# Shaping a nanobody against an MGMT family protein

The target was an MGMT family protein from Bacillota, or possibly one domain of it.

Target sequence: MTSFQKIVYEATKRIPFGKVATYQDIATMIGMPKAVRAVGNALHNNPEMITIPCHRIVNSRGGLARNFGFNGLNGQKALLENEGIVVKDYRVNLSVYRALTL

Starting nanobody sequence: EVQLVESGGGLVQPGGSLRLSCAASGRTSNALFMGWFRQAPGKGRELVASIGRSGTDTYYPDSVEGRFTISRDNAKRMVYLQMNSLRAEDTAVYYCAALVIRTSGPPELYWGQGTQVTVSS

The site centred on a target loop carrying Phe70 and Asn71 and the following helix, from Asn74 to Glu83, with Met49 and Ile50 nearby. Residues are numbered sequentially along each chain, without an antibody numbering scheme.

Every structure and outcome here came from computation, not experiment. A script chose the swaps, and each mutant was built on and compared with the baseline, the best design up to that point.

## 1. L99V/L109M

Both swaps fell in the binder's CDR3, where Leu99 rested against the target's Phe70 and Leu79, and Leu109 against its Met49 and Phe70. The predicted binding call was much weaker than the baseline. The mutant had no reliable pose. Disturbing the greasy enclosure around Phe70 was a plausible cause, though the pair left it unclear which swap mattered.

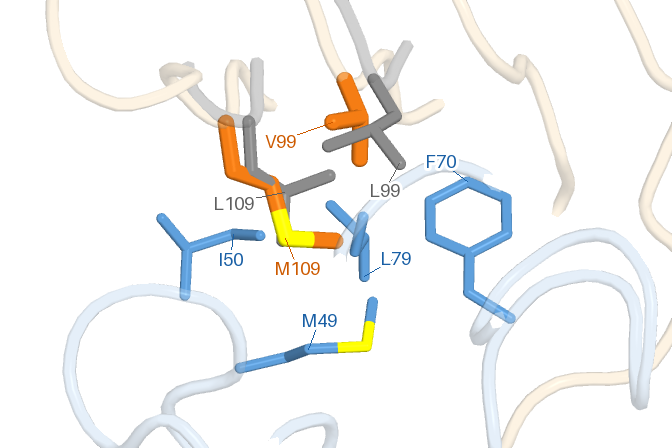
L99V/L109M beside the target's Met49, Ile50, Phe70 and Leu79, with old side chains gray, new ones orange and target residues blue. The close-ups each come from a single predicted structure, whose polar contacts are dashed; the description keeps to bonds found in a majority of the models.

## 2. G52F/D57I/Y59F

In the binder's CDR2, Gly52 grazed the target's Asn71, Asp57 hydrogen-bonded to Asn71 and Asn74, and Tyr59 lay against Asn67, Asn71 and Gly72. The expected effect on affinity was severely detrimental. No convincing complex emerged. Together, these swaps offered hydrophobic groups to an asparagine-rich surface, probably a poor match.

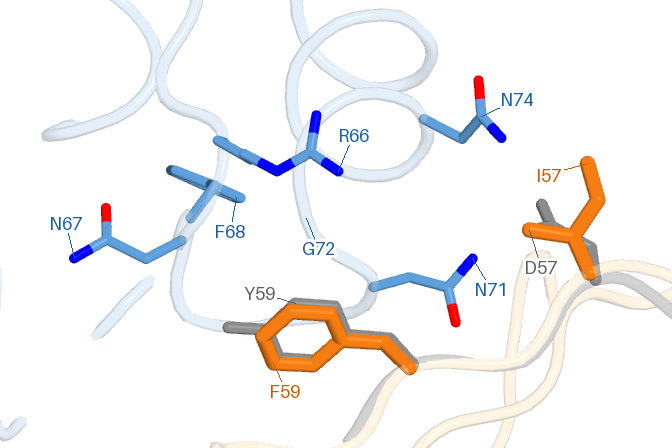
D57I and Y59F, overlaid on the baseline pose near the target's Asn67, Asn71, Gly72 and Asn74.

## 3. P107T

The binder's Pro107, in CDR3, nestled against the target's Ile50 and Leu79. What P107T did to predicted binding was reduce it. Threonine kept Leu79 and added a hydrogen bond to the target's Asn82, but lost Ile50, while the binder's Tyr59 slipped off the target's Asn67. The new bond apparently did not repay those losses.

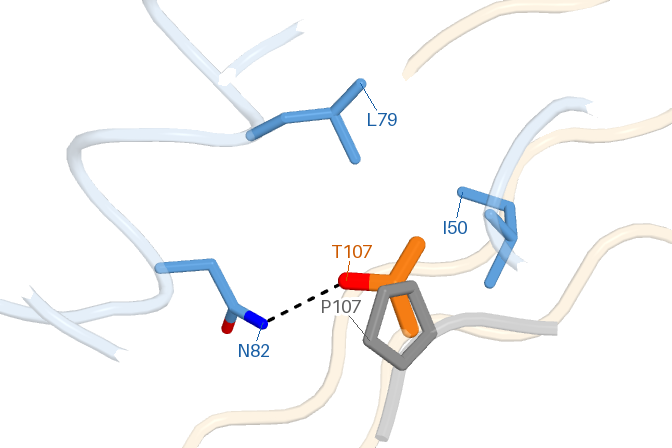
P107T with the target's Ile50, Leu79 and Asn82.

## 4. F33L/I101V

The binder's Phe33, in CDR1, covered the target's Phe70, Asn71, Asn74 and Gly75, while Ile101 in CDR3 touched its Ala78 and Asn82. Following F33L/I101V, the nanobody was predicted to bind far more weakly. Its placement became uncertain. Both side chains had shrunk, so either could have left a gap along the helix.

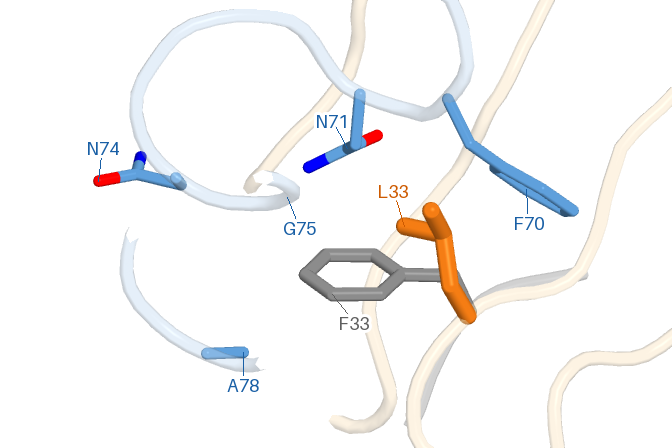
F33L, superimposed on the baseline pose by the target's Phe70, Asn71, Asn74, Gly75 and Ala78.

## 5. L99V

This mutant changed only the binder's Leu99, which met the target's Phe70 and Leu79. Modelled with the target, it seemed a much weaker binder. No dependable pose was found. Valine is shorter and branches closer to the backbone, so it probably could not fill the same space. This swap alone could account for the first mutant's result.

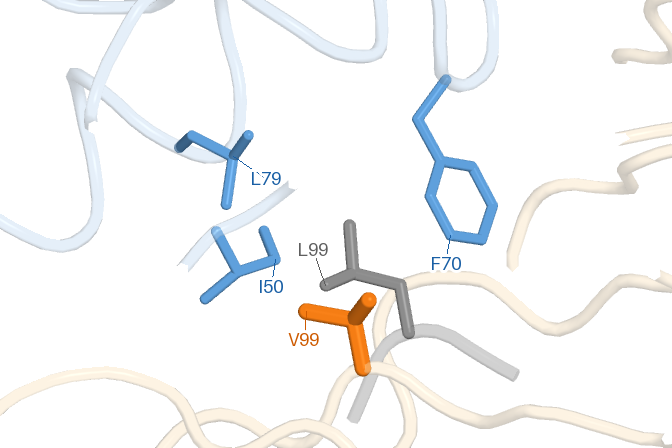
L99V near the target's Ile50, Phe70 and Leu79.

## 6. F33G

This swap removed the binder's ring that spanned the target's Phe70, Asn71, Asn74 and Gly75. Predicted binding came out drastically weakened against the baseline. The model could not settle on a complex, suggesting that this broad, flat contact was an anchor.

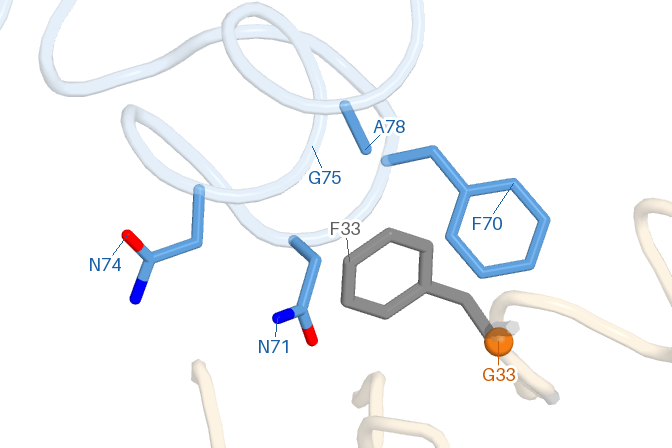
F33G, laid over the baseline pose beside the target's Phe70, Asn71, Asn74 and Gly75.

## 7. D57Y

The binder's Asp57 formed hydrogen bonds with the target's Asn71 and Asn74. The computed effect of D57Y on affinity was strongly detrimental. The mutant lacked a trustworthy pose. A compact carboxylate can accept bonds from neighbouring amides, an arrangement that a bulky tyrosine probably could not reproduce.

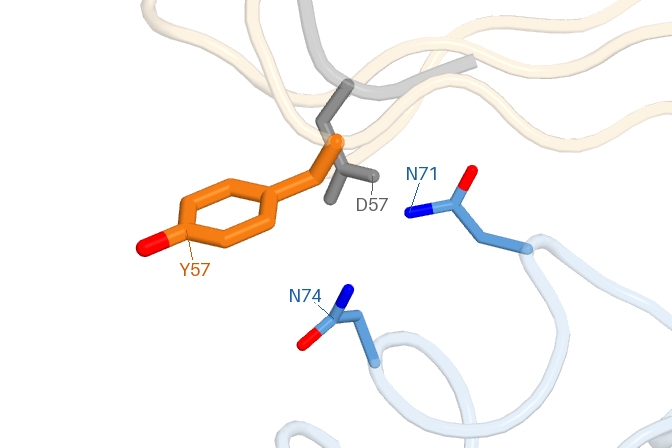
D57Y with the target's Asn71 and Asn74.

## 8. F33L/D57G/T58K

These swaps replaced the binder's Phe33 over the target's Phe70, Asp57 at its Asn71 and Asn74, and Thr58, which only brushed Asn71. What they did to predicted binding was cut it sharply. No clear pose remained. Losing both the ring and the carboxylate was a likely explanation, although no swap could be blamed individually.

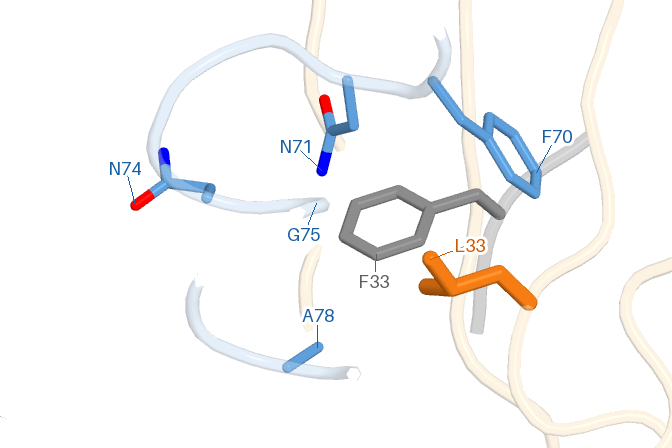
F33L near the target's Phe70, Asn71, Asn74, Gly75 and Ala78.

## 9. F33Y/D57T

This mutant added a hydroxyl to the binder's ring beside the target's Phe70 and replaced Asp57, the partner of its Asn71 and Asn74. Afterwards, the nanobody was expected to bind much more weakly. Its position was unresolved. Threonine is uncharged and has less reach than aspartate, so it may have missed the amides, but the tyrosine's role could not be separated here.

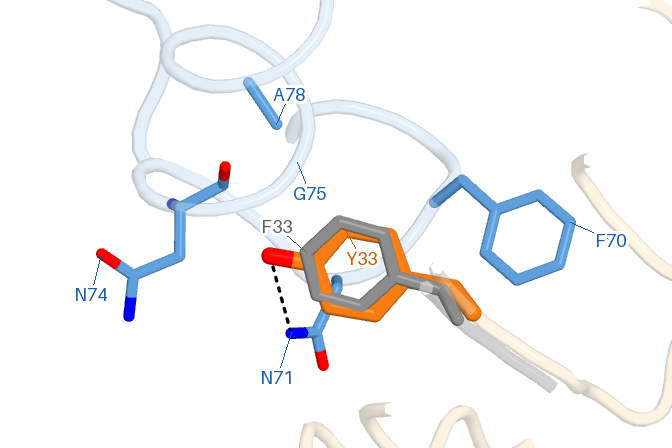
F33Y beside the target's Phe70, Asn71, Asn74, Gly75 and Ala78.

## 10. F33W/S50N/Y59F

The binder's Phe33, Ser50 and Tyr59 all touched the target's Asn71. Ser50, in CDR2, hydrogen-bonded to its backbone and side chain and also met the target's Phe70. In the modelled complex, the mutant looked a far weaker binder. It gave no credible pose, perhaps because the larger residues at 33 and 50 crowded the loop.

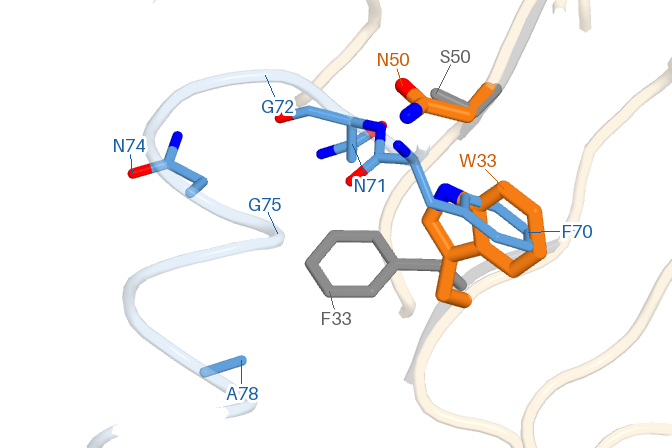
F33W and S50N, overlaid on the baseline pose around the target's Phe70, Asn71, Gly72 and Asn74.

## 11. I101L/G105I/P107A

In the binder's CDR3, Ile101 touched the target's Ala78 and Asn82, Gly105 had no steady partner, and Pro107 sat on its Ile50 and Leu79. The predicted call was improved binding, and all three swaps entered the baseline.

Leu101 kept Asn82, while Ala107 only skimmed the surface. The backbones of the binder's Ile105 and Arg102 now hydrogen-bonded to the target's Asn82, and the binder's Pro106 reached the target's Phe17. CDR3 seemed to have resettled against the end of the helix, with gains that may have offset the lighter contact at 107. No single swap could claim the credit.

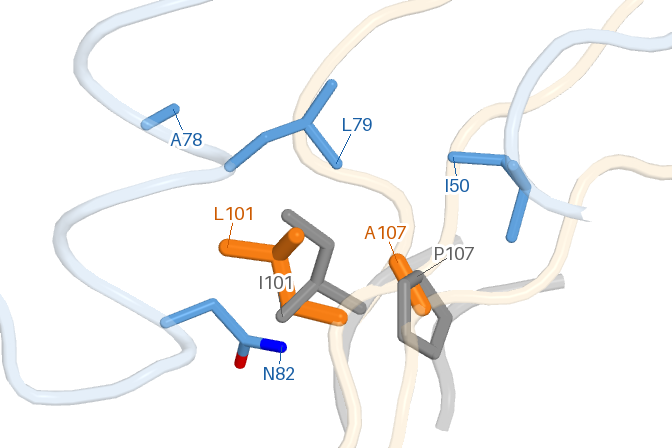
I101L and P107A with the target's Ile50, Ala78, Leu79 and Asn82.

## 12. F33W

The binder's Phe33 now touched the target's Ala78 as well as Phe70, Asn71, Asn74 and Gly75. The predicted effect of F33W on affinity was heavily detrimental. No firm pose was obtained. Tryptophan's double ring was probably too large for this space, so being aromatic was not enough.

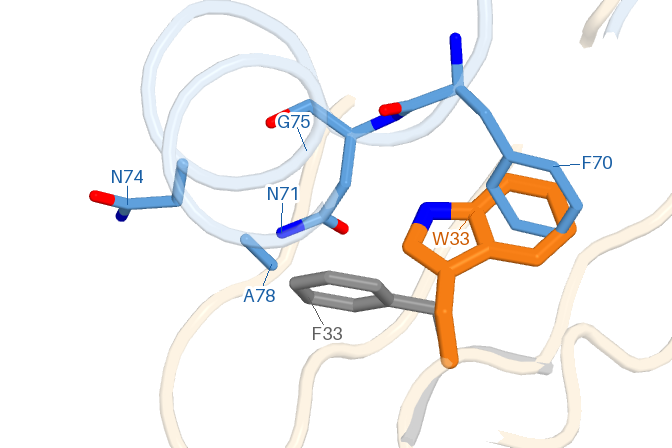
F33W, superimposed on the baseline pose by the target's Phe70, Asn71, Asn74, Gly75 and Ala78.

## 13. L32W/S104R

The binder's Leu32, in CDR1, grazed the target's Ala78, and Ser104, in CDR3, lightly touched its Phe17 and Asn82. What this pair did to computed binding was improve it, and both swaps were carried forward.

Trp32 found no lasting partner. Arg104 made a backbone-to-backbone hydrogen bond with the target's Asn82 and lay against its Gly84. That made arginine the likelier contributor, apparently through backbone pairing and packing, though it was never tested alone.

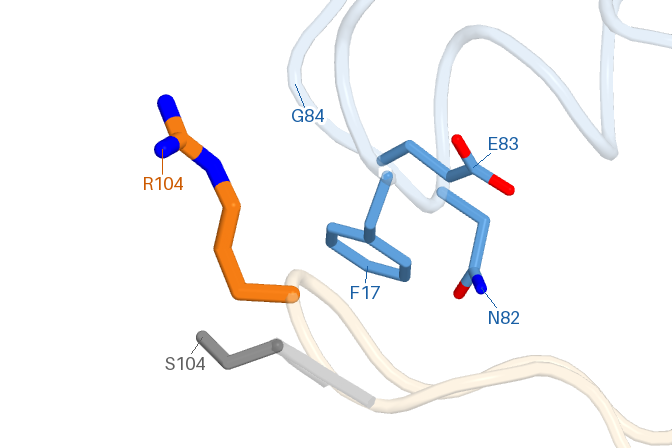
S104R beside the target's Phe17, Asn82, Glu83 and Gly84.

## 14. W32E

The binder's newly installed Trp32 had no steady contact with the target. Following W32E, the nanobody was predicted to bind more strongly, and this became the baseline. Glu32 had no steady partner either, so the contacts did not explain the gain.

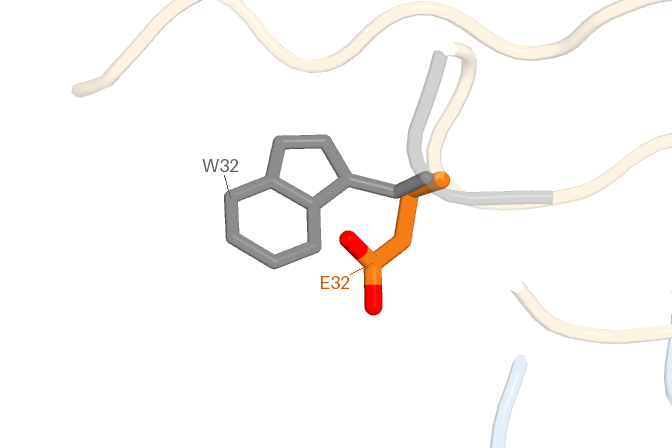
W32E, with no target residue close enough to be drawn.

## 15. I51L

The binder's Ile51, in CDR2, made only glancing contact with the target's Asn71. Modelled in complex, the mutant seemed about equal as a binder, so the baseline stayed. Leu51 gained a backbone hydrogen bond to Asn71, but that appeared to add little where the binder's Ser50 and Asp57 already held this residue.

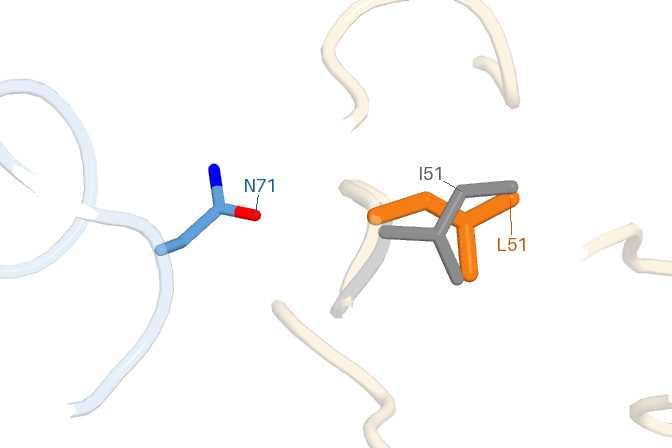
I51L next to the target's Asn71.

## 16. P106L

The binder's Pro106, in CDR3, leaned on the target's Phe17. Predicted binding was weakened relative to the baseline, and proline stayed. Leucine still touched Phe17, so the contacts offered no clear explanation. Proline's rigidity may have helped hold the loop in shape.

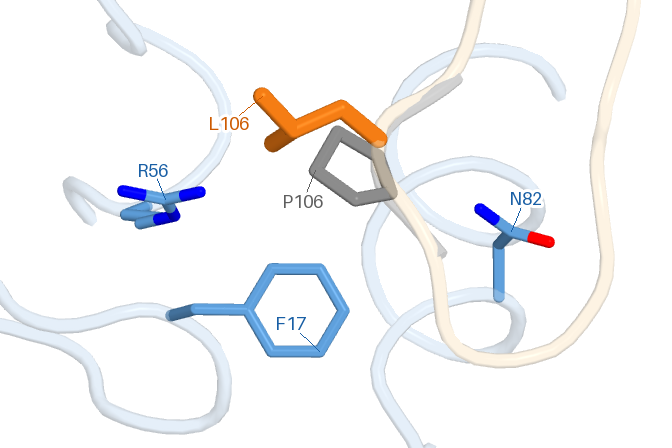
P106L with the target's Phe17, Arg56 and Asn82.

## 17. F33Y

This swap put a hydroxyl on the binder's Phe33, which contacted the target's Phe70, Asn71, Asn74, Gly75 and Ala78. Essentially no effect on affinity was expected from the model, and phenylalanine stayed.

Tyrosine kept Phe70, Asn71 and Gly75 while losing Asn74 and Ala78. A single aromatic ring apparently sufficed. This pointed to D57T as the problem in the ninth mutant, although the baseline had since changed.

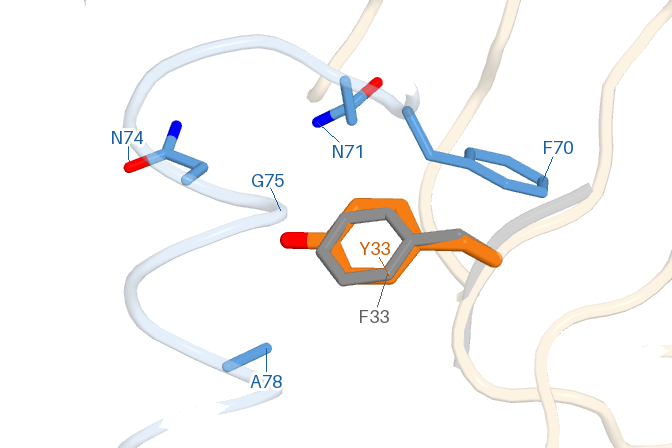
F33Y among the target's Phe70, Asn71, Asn74, Gly75 and Ala78.

## What this target wants from a binder

The best design was the fourteenth mutant, which differed from the start by L32E/I101L/S104R/G105I/P107A. Its predicted binding was far better, with a confidently modelled interface.

Final nanobody sequence: EVQLVESGGGLVQPGGSLRLSCAASGRTSNAEFMGWFRQAPGKGRELVASIGRSGTDTYYPDSVEGRFTISRDNAKRMVYLQMNSLRAEDTAVYYCAALVLRTRIPAELYWGQGTQVTVSS

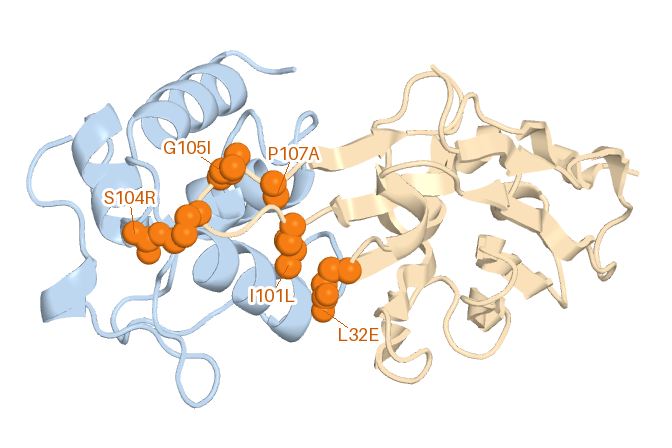
The whole final complex, with the target pale blue, the binder pale orange and side chains that differ from the start as orange spheres.

The predictions favored a snug, mostly hydrophobic enclosure for the target's Phe70, built from the binder's Phe33, Ala97, Leu99, Leu109 and framework Phe37. Position 33 suited phenylalanine or tyrosine, and 99 preferred leucine to valine. For the target's Asn71 and Asn74, they favored keeping compact polar partners, the binder's Ser50 and Asp57, with Tyr59 alongside. Of these three, only Asp57 was changed alone.

At the helix end, the modelled gains came with the binder's Leu101 against the target's Ala78 and Asn82, the backbone of binder residues 102 to 105 hydrogen-bonding to Asn82, and the binder's Pro106 on the target's Phe17. Away from the contacts, binder position 32 preferred glutamate to tryptophan.

The predictions argued against glycine or tryptophan at binder position 33, shortening Leu99, replacing Asp57 or Pro106, and assuming that an extra hydrogen bond would by itself strengthen binding.